A binder for this site has to handle greasy and charged chemistry side by side. The target, an HTH merR-type domain-containing protein from Paracoccaceae, presents helices on which leucines sit among polar side chains, next to an acidic loop. Its partner here is a helical minibinder of 75 residues. No experiment stands behind the structures or the binding outcomes; both are predictions.

Target sequence: MTRFYSETEVVARIDELTPGRLHGFLRSRVVVPVEAGDGARYRDADLARLQLLCHLIDCYDLRDDALSLVMSLVDQLNTARGDMRAVMQVLAEQPDELRQRLHADIRARRG

Starting binder: PSELERELEGMRRRLEAKVAEAAAAGEPVSLKEVKKFKKEFLAFSKKYPNPTPEEQEAIDAYKEIILGAQLANLA

The two are predicted to dock like this:
Amino acid sequence: MTRFYSETEVVARIDELTPGRLHGFLRSRVVVPVEAGDGARYRDADLARLQLLCHLIDCYDLRDDALSLVMSLVDQLNTARGDMRAVMQVLAEQPDELRQRLHADIRARRG
Amino acid sequence: PSELERELEGMRRRLEAKVAEAAAAGEPVSLKEVKKFKKEFLAFSKKYPNPTPEEQEAIDAYKEIILGAQLANLA
Repeated sequence: MTRFYSETEVVARIDELTPGRLHGFLRSRVVVPVEAGDGARYRDADLARLQLLCHLIDCYDLRDDALSLVMSLVDQLNTARGDMRAVMQVLAEQPDELRQRLHADIRARRG
Repeated sequence: PSELERELEGMRRRLEAKVAEAAAAGEPVSLKEVKKFKKEFLAFSKKYPNPTPEEQEAIDAYKEIILGAQLANLA
């Protein structure tokens, strides 16, 4: 999915997002859209990120500094999740006997 | 149970059902659906501004489910 959205489109698609809120996010760099000659372009992943940012403000009263900290941790979490997904894909490619042994070993270490 | 607890239980059942449906489909709960639950929760919070500590624990558990659903869309 490589759909790009303009600023006007993202504000229209996310009820909680105002132009003022979006500009604040841009100033603090908690969202960094793709820059184009005719303005900023947002991807689907940016829409999910913007909705999360609004959720954190609306439901947890986070301020700009706290938002930046939380989003840094979210980014680290997503990296770890992506790495785990890659590991599990490699594991899924193993013969059944080895795969079952590895799953058992992983469960034992967790528990 | 209190009026708060009854309303929250109904909200939680619907949210958990959507999470289960999405998981069965191998997809996250859509951003549109997460937004609906968020708006419902904000209205609920305004209606019940002074929960007891036990009620607050249930509220916090509900908020964690919404947050998890929101985070699942960052993949």

The binder meets the target with its second and third helices. Each mutant is made from, and compared with, the current lead, which at first is the starting binder.

L31S/V34Q/K38Y/L71F is worth a look, because it is predicted to impair binding severely. In the lead, L31 rests against the target's A48 and Q51, K38 forms salt bridges with target E16 and D58, and L71 touches target L52 and V74. The mutant has no reliably modelled position on the target, and the blame can't be assigned to any one edit.

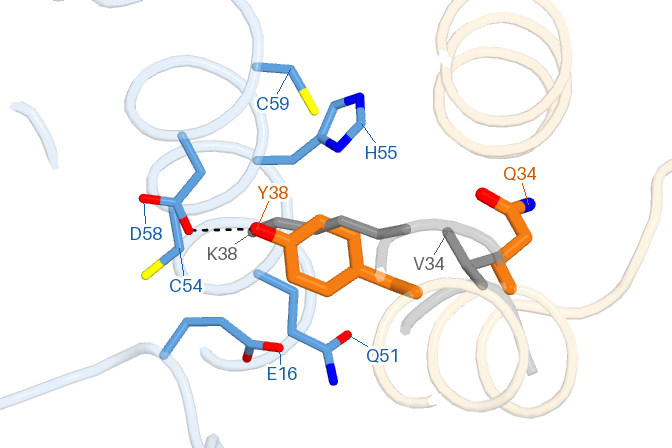
K38Y and V34Q near target E16, Q51 and D58, with old side chains gray, new ones orange and target residues blue. Throughout, dashed lines are the polar contacts of just the one model drawn; only those that persist from model to model count as bonds in the text.

Within the binder, the I66L change greatly increases predicted affinity. On helix 3, either side chain lies against the target's H55. That histidine also gains contact with binder Q70 and loses it with binder K38. Leucine branches farther from the backbone and generally suits helices better, which may help, though the contacts hardly explain so large a gain. This mutant becomes the current lead.

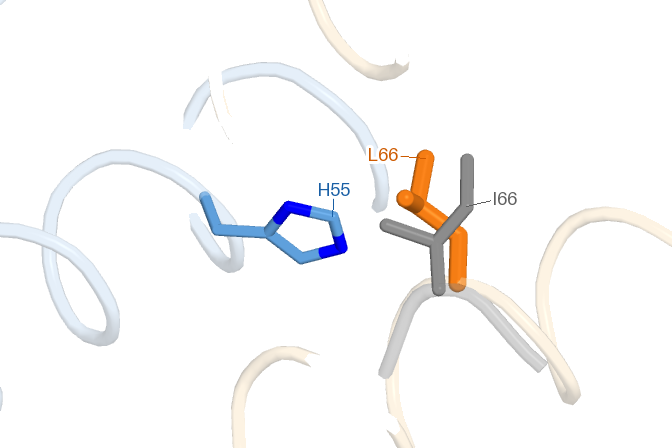
I66L beside target H55.

Should the binder carry L31I/K39R/L42N/K63A, its affinity is expected to fall sharply. In the lead, K39 pairs with target D15, L42 leans on target D58, and K63 hydrogen-bonds to the backbone of target C59. Alanine cannot make that last bond, but with several edits and no trustworthy docked structure, the cause stays open.

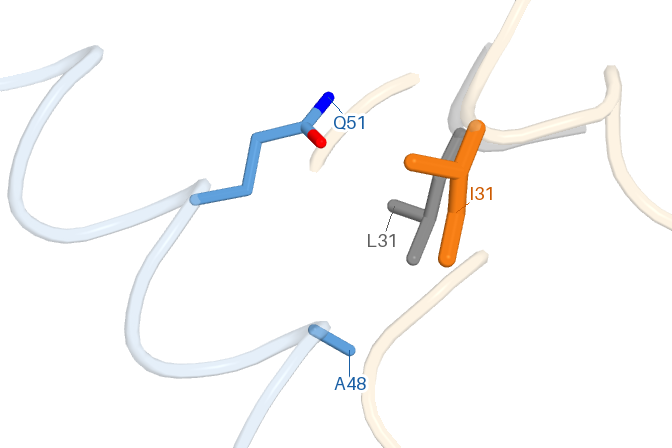
L31I near target A48 and Q51, with the mutant laid onto the earlier design's pose.

In simulations of the complex, the K63Y variant is predicted to bind far less favorably than the current lead. Here helix 3 loses only the lysine that reaches the backbone of target C59 and lies along target Y60. No dependable arrangement emerges, which suggests that a rigid ring can't replace a flexible chain tipped with an amine.

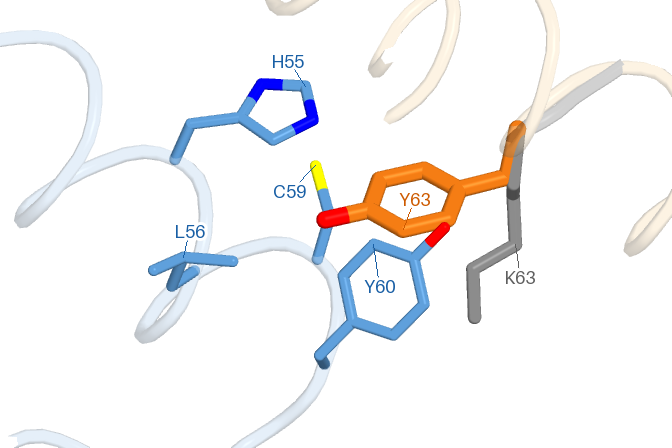
K63Y near target C59 and Y60, overlaid on the earlier design's pose.

K38H deserves a look, because it leaves predicted binding about where it was. On helix 2, histidine gives up the salt bridges to target E16 and D58, but still touches both and hydrogen-bonds to target H55. The new contacts may offset those lost. The lead keeps its lysine.

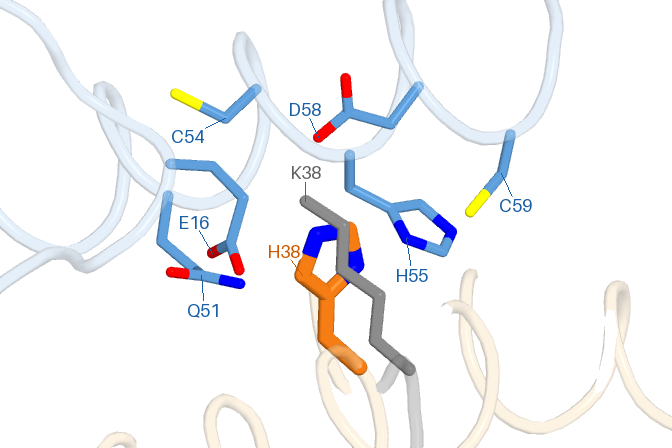
K38H among target E16, H55 and D58.

The binder's V34A change makes little difference to its computed affinity. Valine and alanine alike only graze the target's Q51 from helix 2, so there is probably little to lose by trimming this side chain. The lead is unchanged.

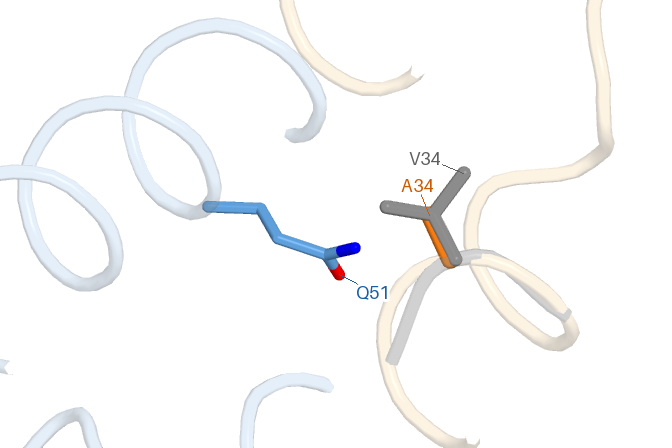
V34A beside target Q51.

Should the binder carry L31A, its affinity is predicted to fall. Leucine covers the target's A48 and Q51 from helix 2, whereas alanine scarcely reaches Q51. That glutamine also loses its hydrogen bonds to the binder's backbone at 31 and to binder Q70. Leucine's bulk may hold these polar partners in register, and it stays.

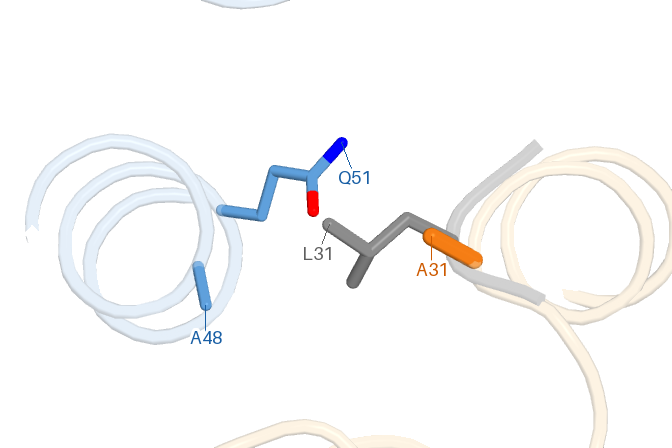
L31A next to target A48 and Q51.

In the modelled complex, the K35L variant is expected to bind much less favorably than the current lead. The helix 2 lysine forms a salt bridge with target D15, and with leucine the binder finds no convincing placement. A purely greasy side chain is probably a poor neighbor for this acidic loop.

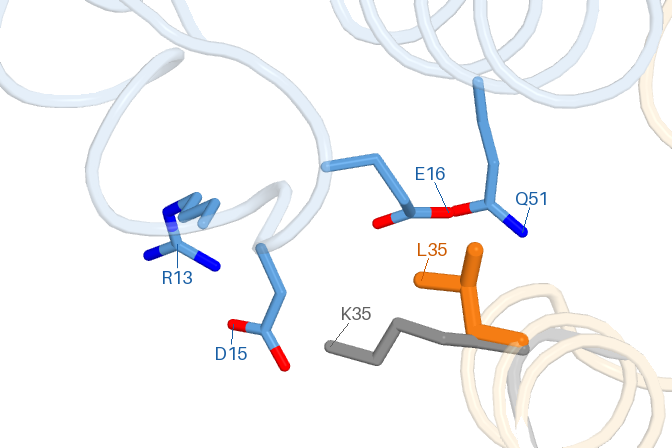
K35L near target R13, D15 and E16, superimposed on the earlier design's pose.

K63I merits attention, because it badly impairs predicted binding. Isoleucine has no side-chain donor to offer the backbone of target C59, and the complex can no longer be modelled with confidence. Taken with the tyrosine result, this suggests that position 63 needs lysine's reach and amine more than hydrophobic bulk.

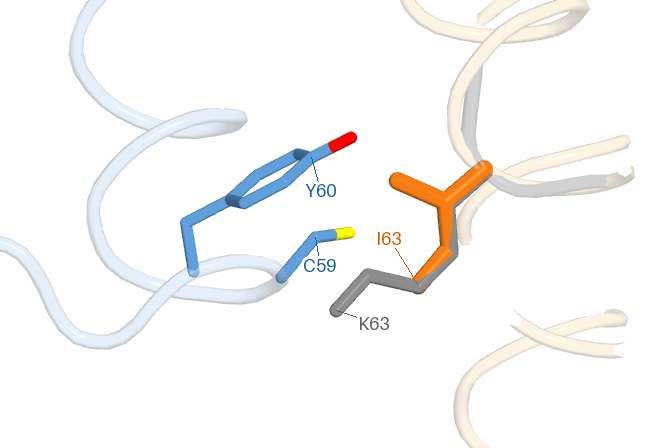
K63I near target C59 and Y60, placed on the earlier design's pose.

Within the binder, the L74V change increases predicted affinity. At the end of helix 3, leucine touches the target's A48, R49 and L52. Valine keeps A48 and L52, lets go of R49, and gains a backbone hydrogen bond to target N78. The shorter side chain may let the helix end settle more comfortably. The edit joins I66L in the current lead.

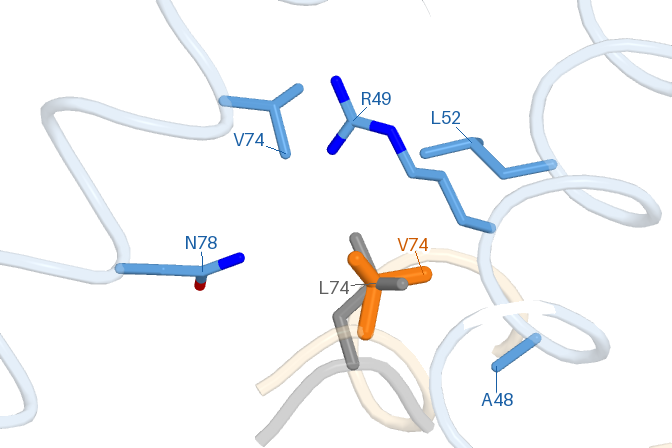
L74V among target A48, R49, L52 and N78.

If the binder carries L42Y, its affinity is expected to drop steeply. Leucine on helix 2 sits against the target's D58, while the tyrosine mutant has no credible docked position. The larger ring may simply not fit.

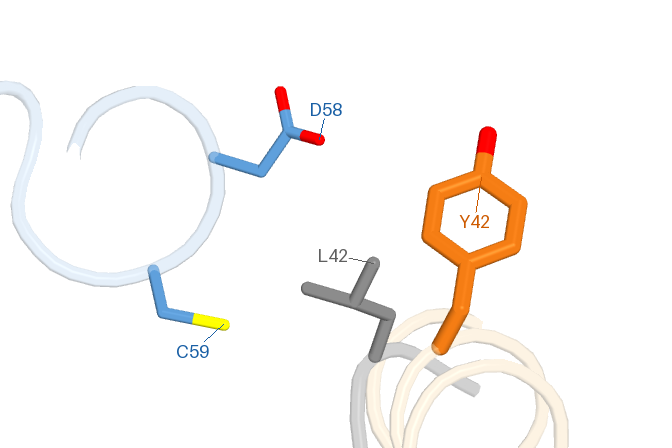
L42Y beside target D58 and C59.

In simulations, the Q70F variant is predicted to bind less favorably than the current lead. From helix 3, phenylalanine touches the same target residues as glutamine (Q51, L52 and H55) but cannot hydrogen-bond to Q51. Binder L31 loses its backbone bond to that residue too. The added hydrophobic surface apparently doesn't repay the loss of a polar group.

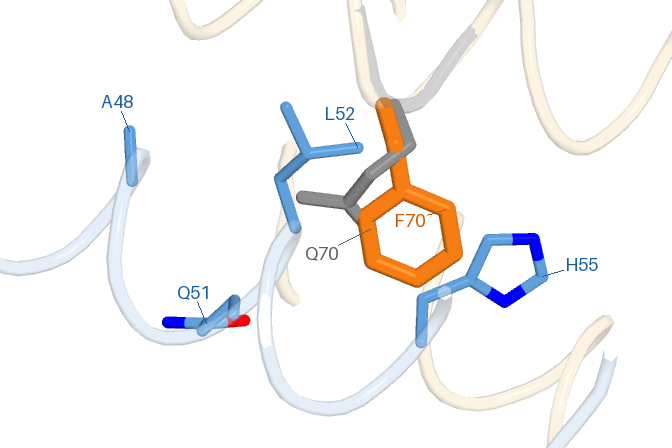
Q70F against target Q51, L52 and H55.

K35R/Q70Y/V74F/A75F is worth examining, because it is predicted to weaken binding. The binder's terminal F75 spreads over target V74, L77, N78 and R81, where alanine only brushed N78. However, R35 leaves target D15 for Q51, Y70 lacks glutamine's hydrogen bond to target Q51, and F74 loses the backbone bond to target N78. Broader contact seems insufficient, though no edit is isolated here.

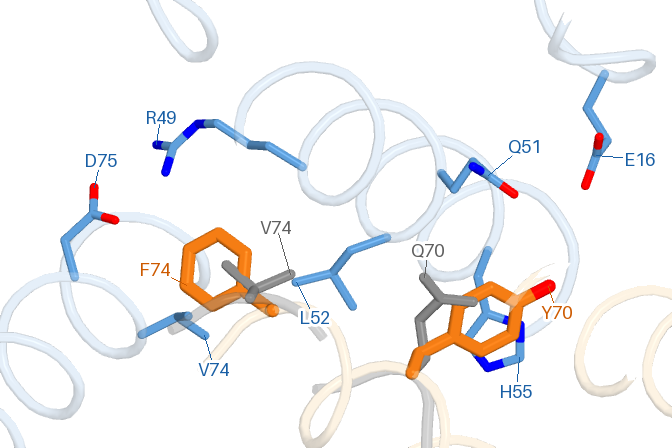
V74F and Q70Y near target R49, Q51, L52 and H55.

Within the binder, the K35N/K38E/L42V/L66I changes greatly decrease computed affinity. N35 and E38 give up the lysines' salt bridges to target D15, E16 and D58, and E38 brings a negative charge near those acids, although it hydrogen-bonds to target H55. V42 loses touch with the target, and L66I reverses a favorable edit. Any of these could contribute.

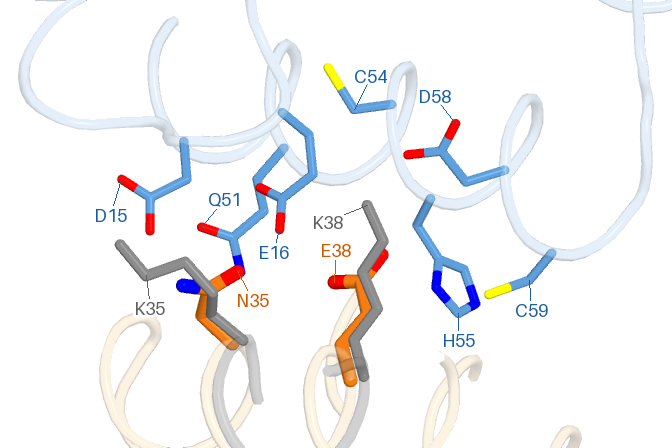
K38E and K35N near target D15, E16, H55 and D58.

Should the binder carry E5A/L31A/Q70F/V74Y, its predicted affinity will fall a long way. Position 5, on helix 1, has no lasting target contact either way. Y74 hydrogen-bonds to target R49 and D75, but it arrives with L31A and Q70F, each unfavorable alone. Their lost packing and hydrogen bonds at target Q51 may mask whatever the tyrosine does.

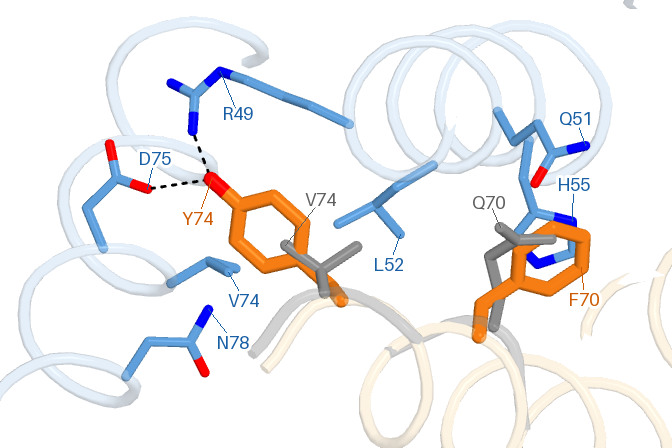
V74Y and Q70F near target R49, Q51 and D75.

In the modelled complex, the L42V variant is predicted to bind less favorably than the current lead. Valine falls short of the target's D58, which leucine touches. Since tyrosine also fares poorly, this position appears to be selective for size and shape.

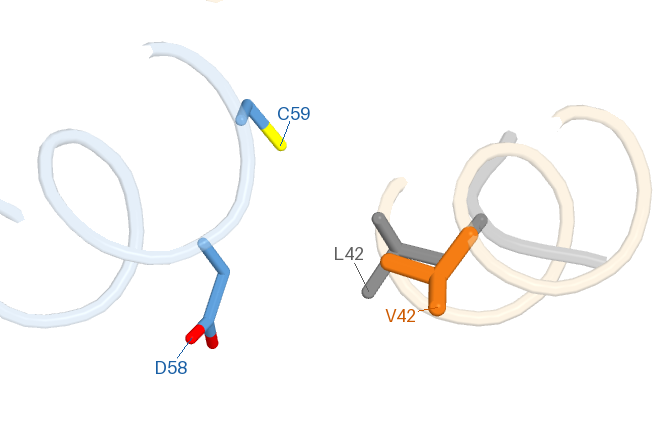
L42V near target D58 and C59.

V34A/K35R/Q70E/A75L is worth a look, because it improves predicted binding. R35 gives up the salt bridge to target D15, but keeps a hydrogen bond to the backbone of target R13 and adds one to target Q51. E70 preserves glutamine's bond to that same Q51, while L75 reaches target L77 and R81. V34A was neutral in an earlier lead, so the gain probably lies among the other edits. All four pass into the current lead.

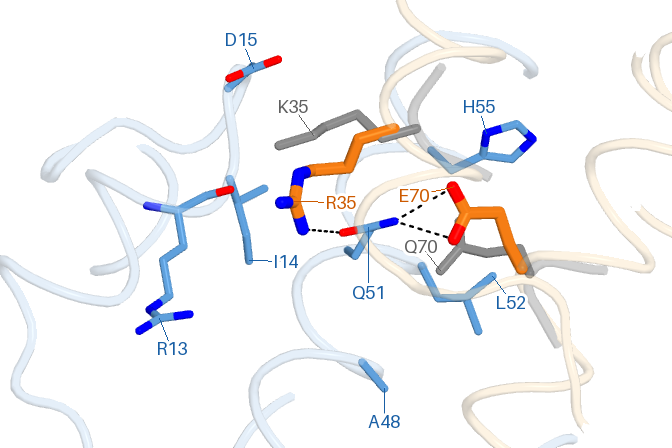
Q70E and K35R among target R13, D15, Q51 and H55.

Within the binder, the E54A change leaves predicted affinity essentially unaltered. Neither glutamate nor alanine at this helix 3 position keeps contact with the target, which probably explains the indifference. The edit is not kept.

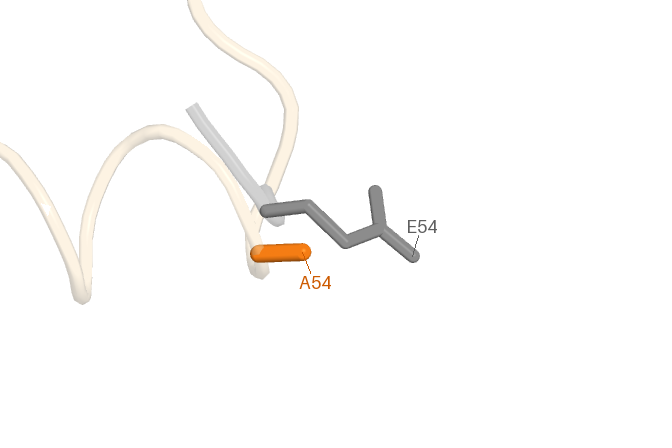
E54A, with no target residue close enough to be drawn.

The best design overall carries V34A/K35R/I66L/Q70E/L74V/A75L. It has a confidently modelled interface and is predicted to bind far better than the starting binder.

Final binder: PSELERELEGMRRRLEAKVAEAAAAGEPVSLKEARKFKKEFLAFSKKYPNPTPEEQEAIDAYKEILLGAELANVL

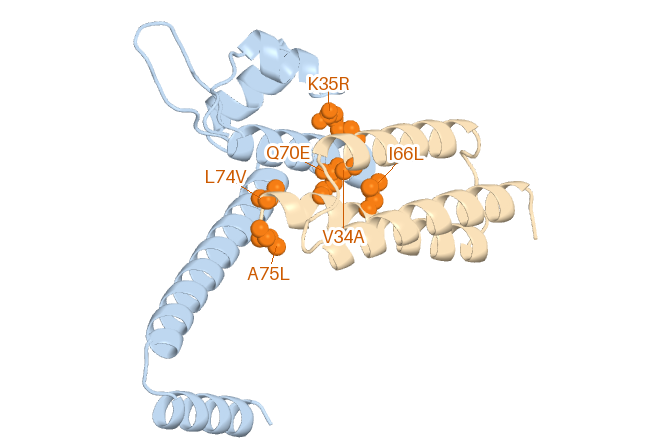
The final complex, with the target pale blue, the binder pale orange and the side chains that differ from the start as orange spheres.

On the binder's helix 2, the predictions favor leucine at 31, against target A48 and Q51, and at 42, where both valine and tyrosine lose ground. Toward the target's acidic residues they favor long, positively charged side chains, as in binder R35, K38 and K39, though histidine is tolerated at 38.

On helix 3, they favor lysine at 63 for target C59 and Y60, leucine at 66 against target H55, and a glutamine or glutamate at 70 that can hydrogen-bond to target Q51. Modest hydrophobic side chains finish the interface: binder L71 and V74 on target L52, and L75, supported only in combination, on target L77 and R81.

The predictions argue against shrinking 31, putting leucine at 35, replacing the lysine at 63 or placing an aromatic ring at 70. On weaker evidence from a combined mutant, an acid at 38 is also best avoided.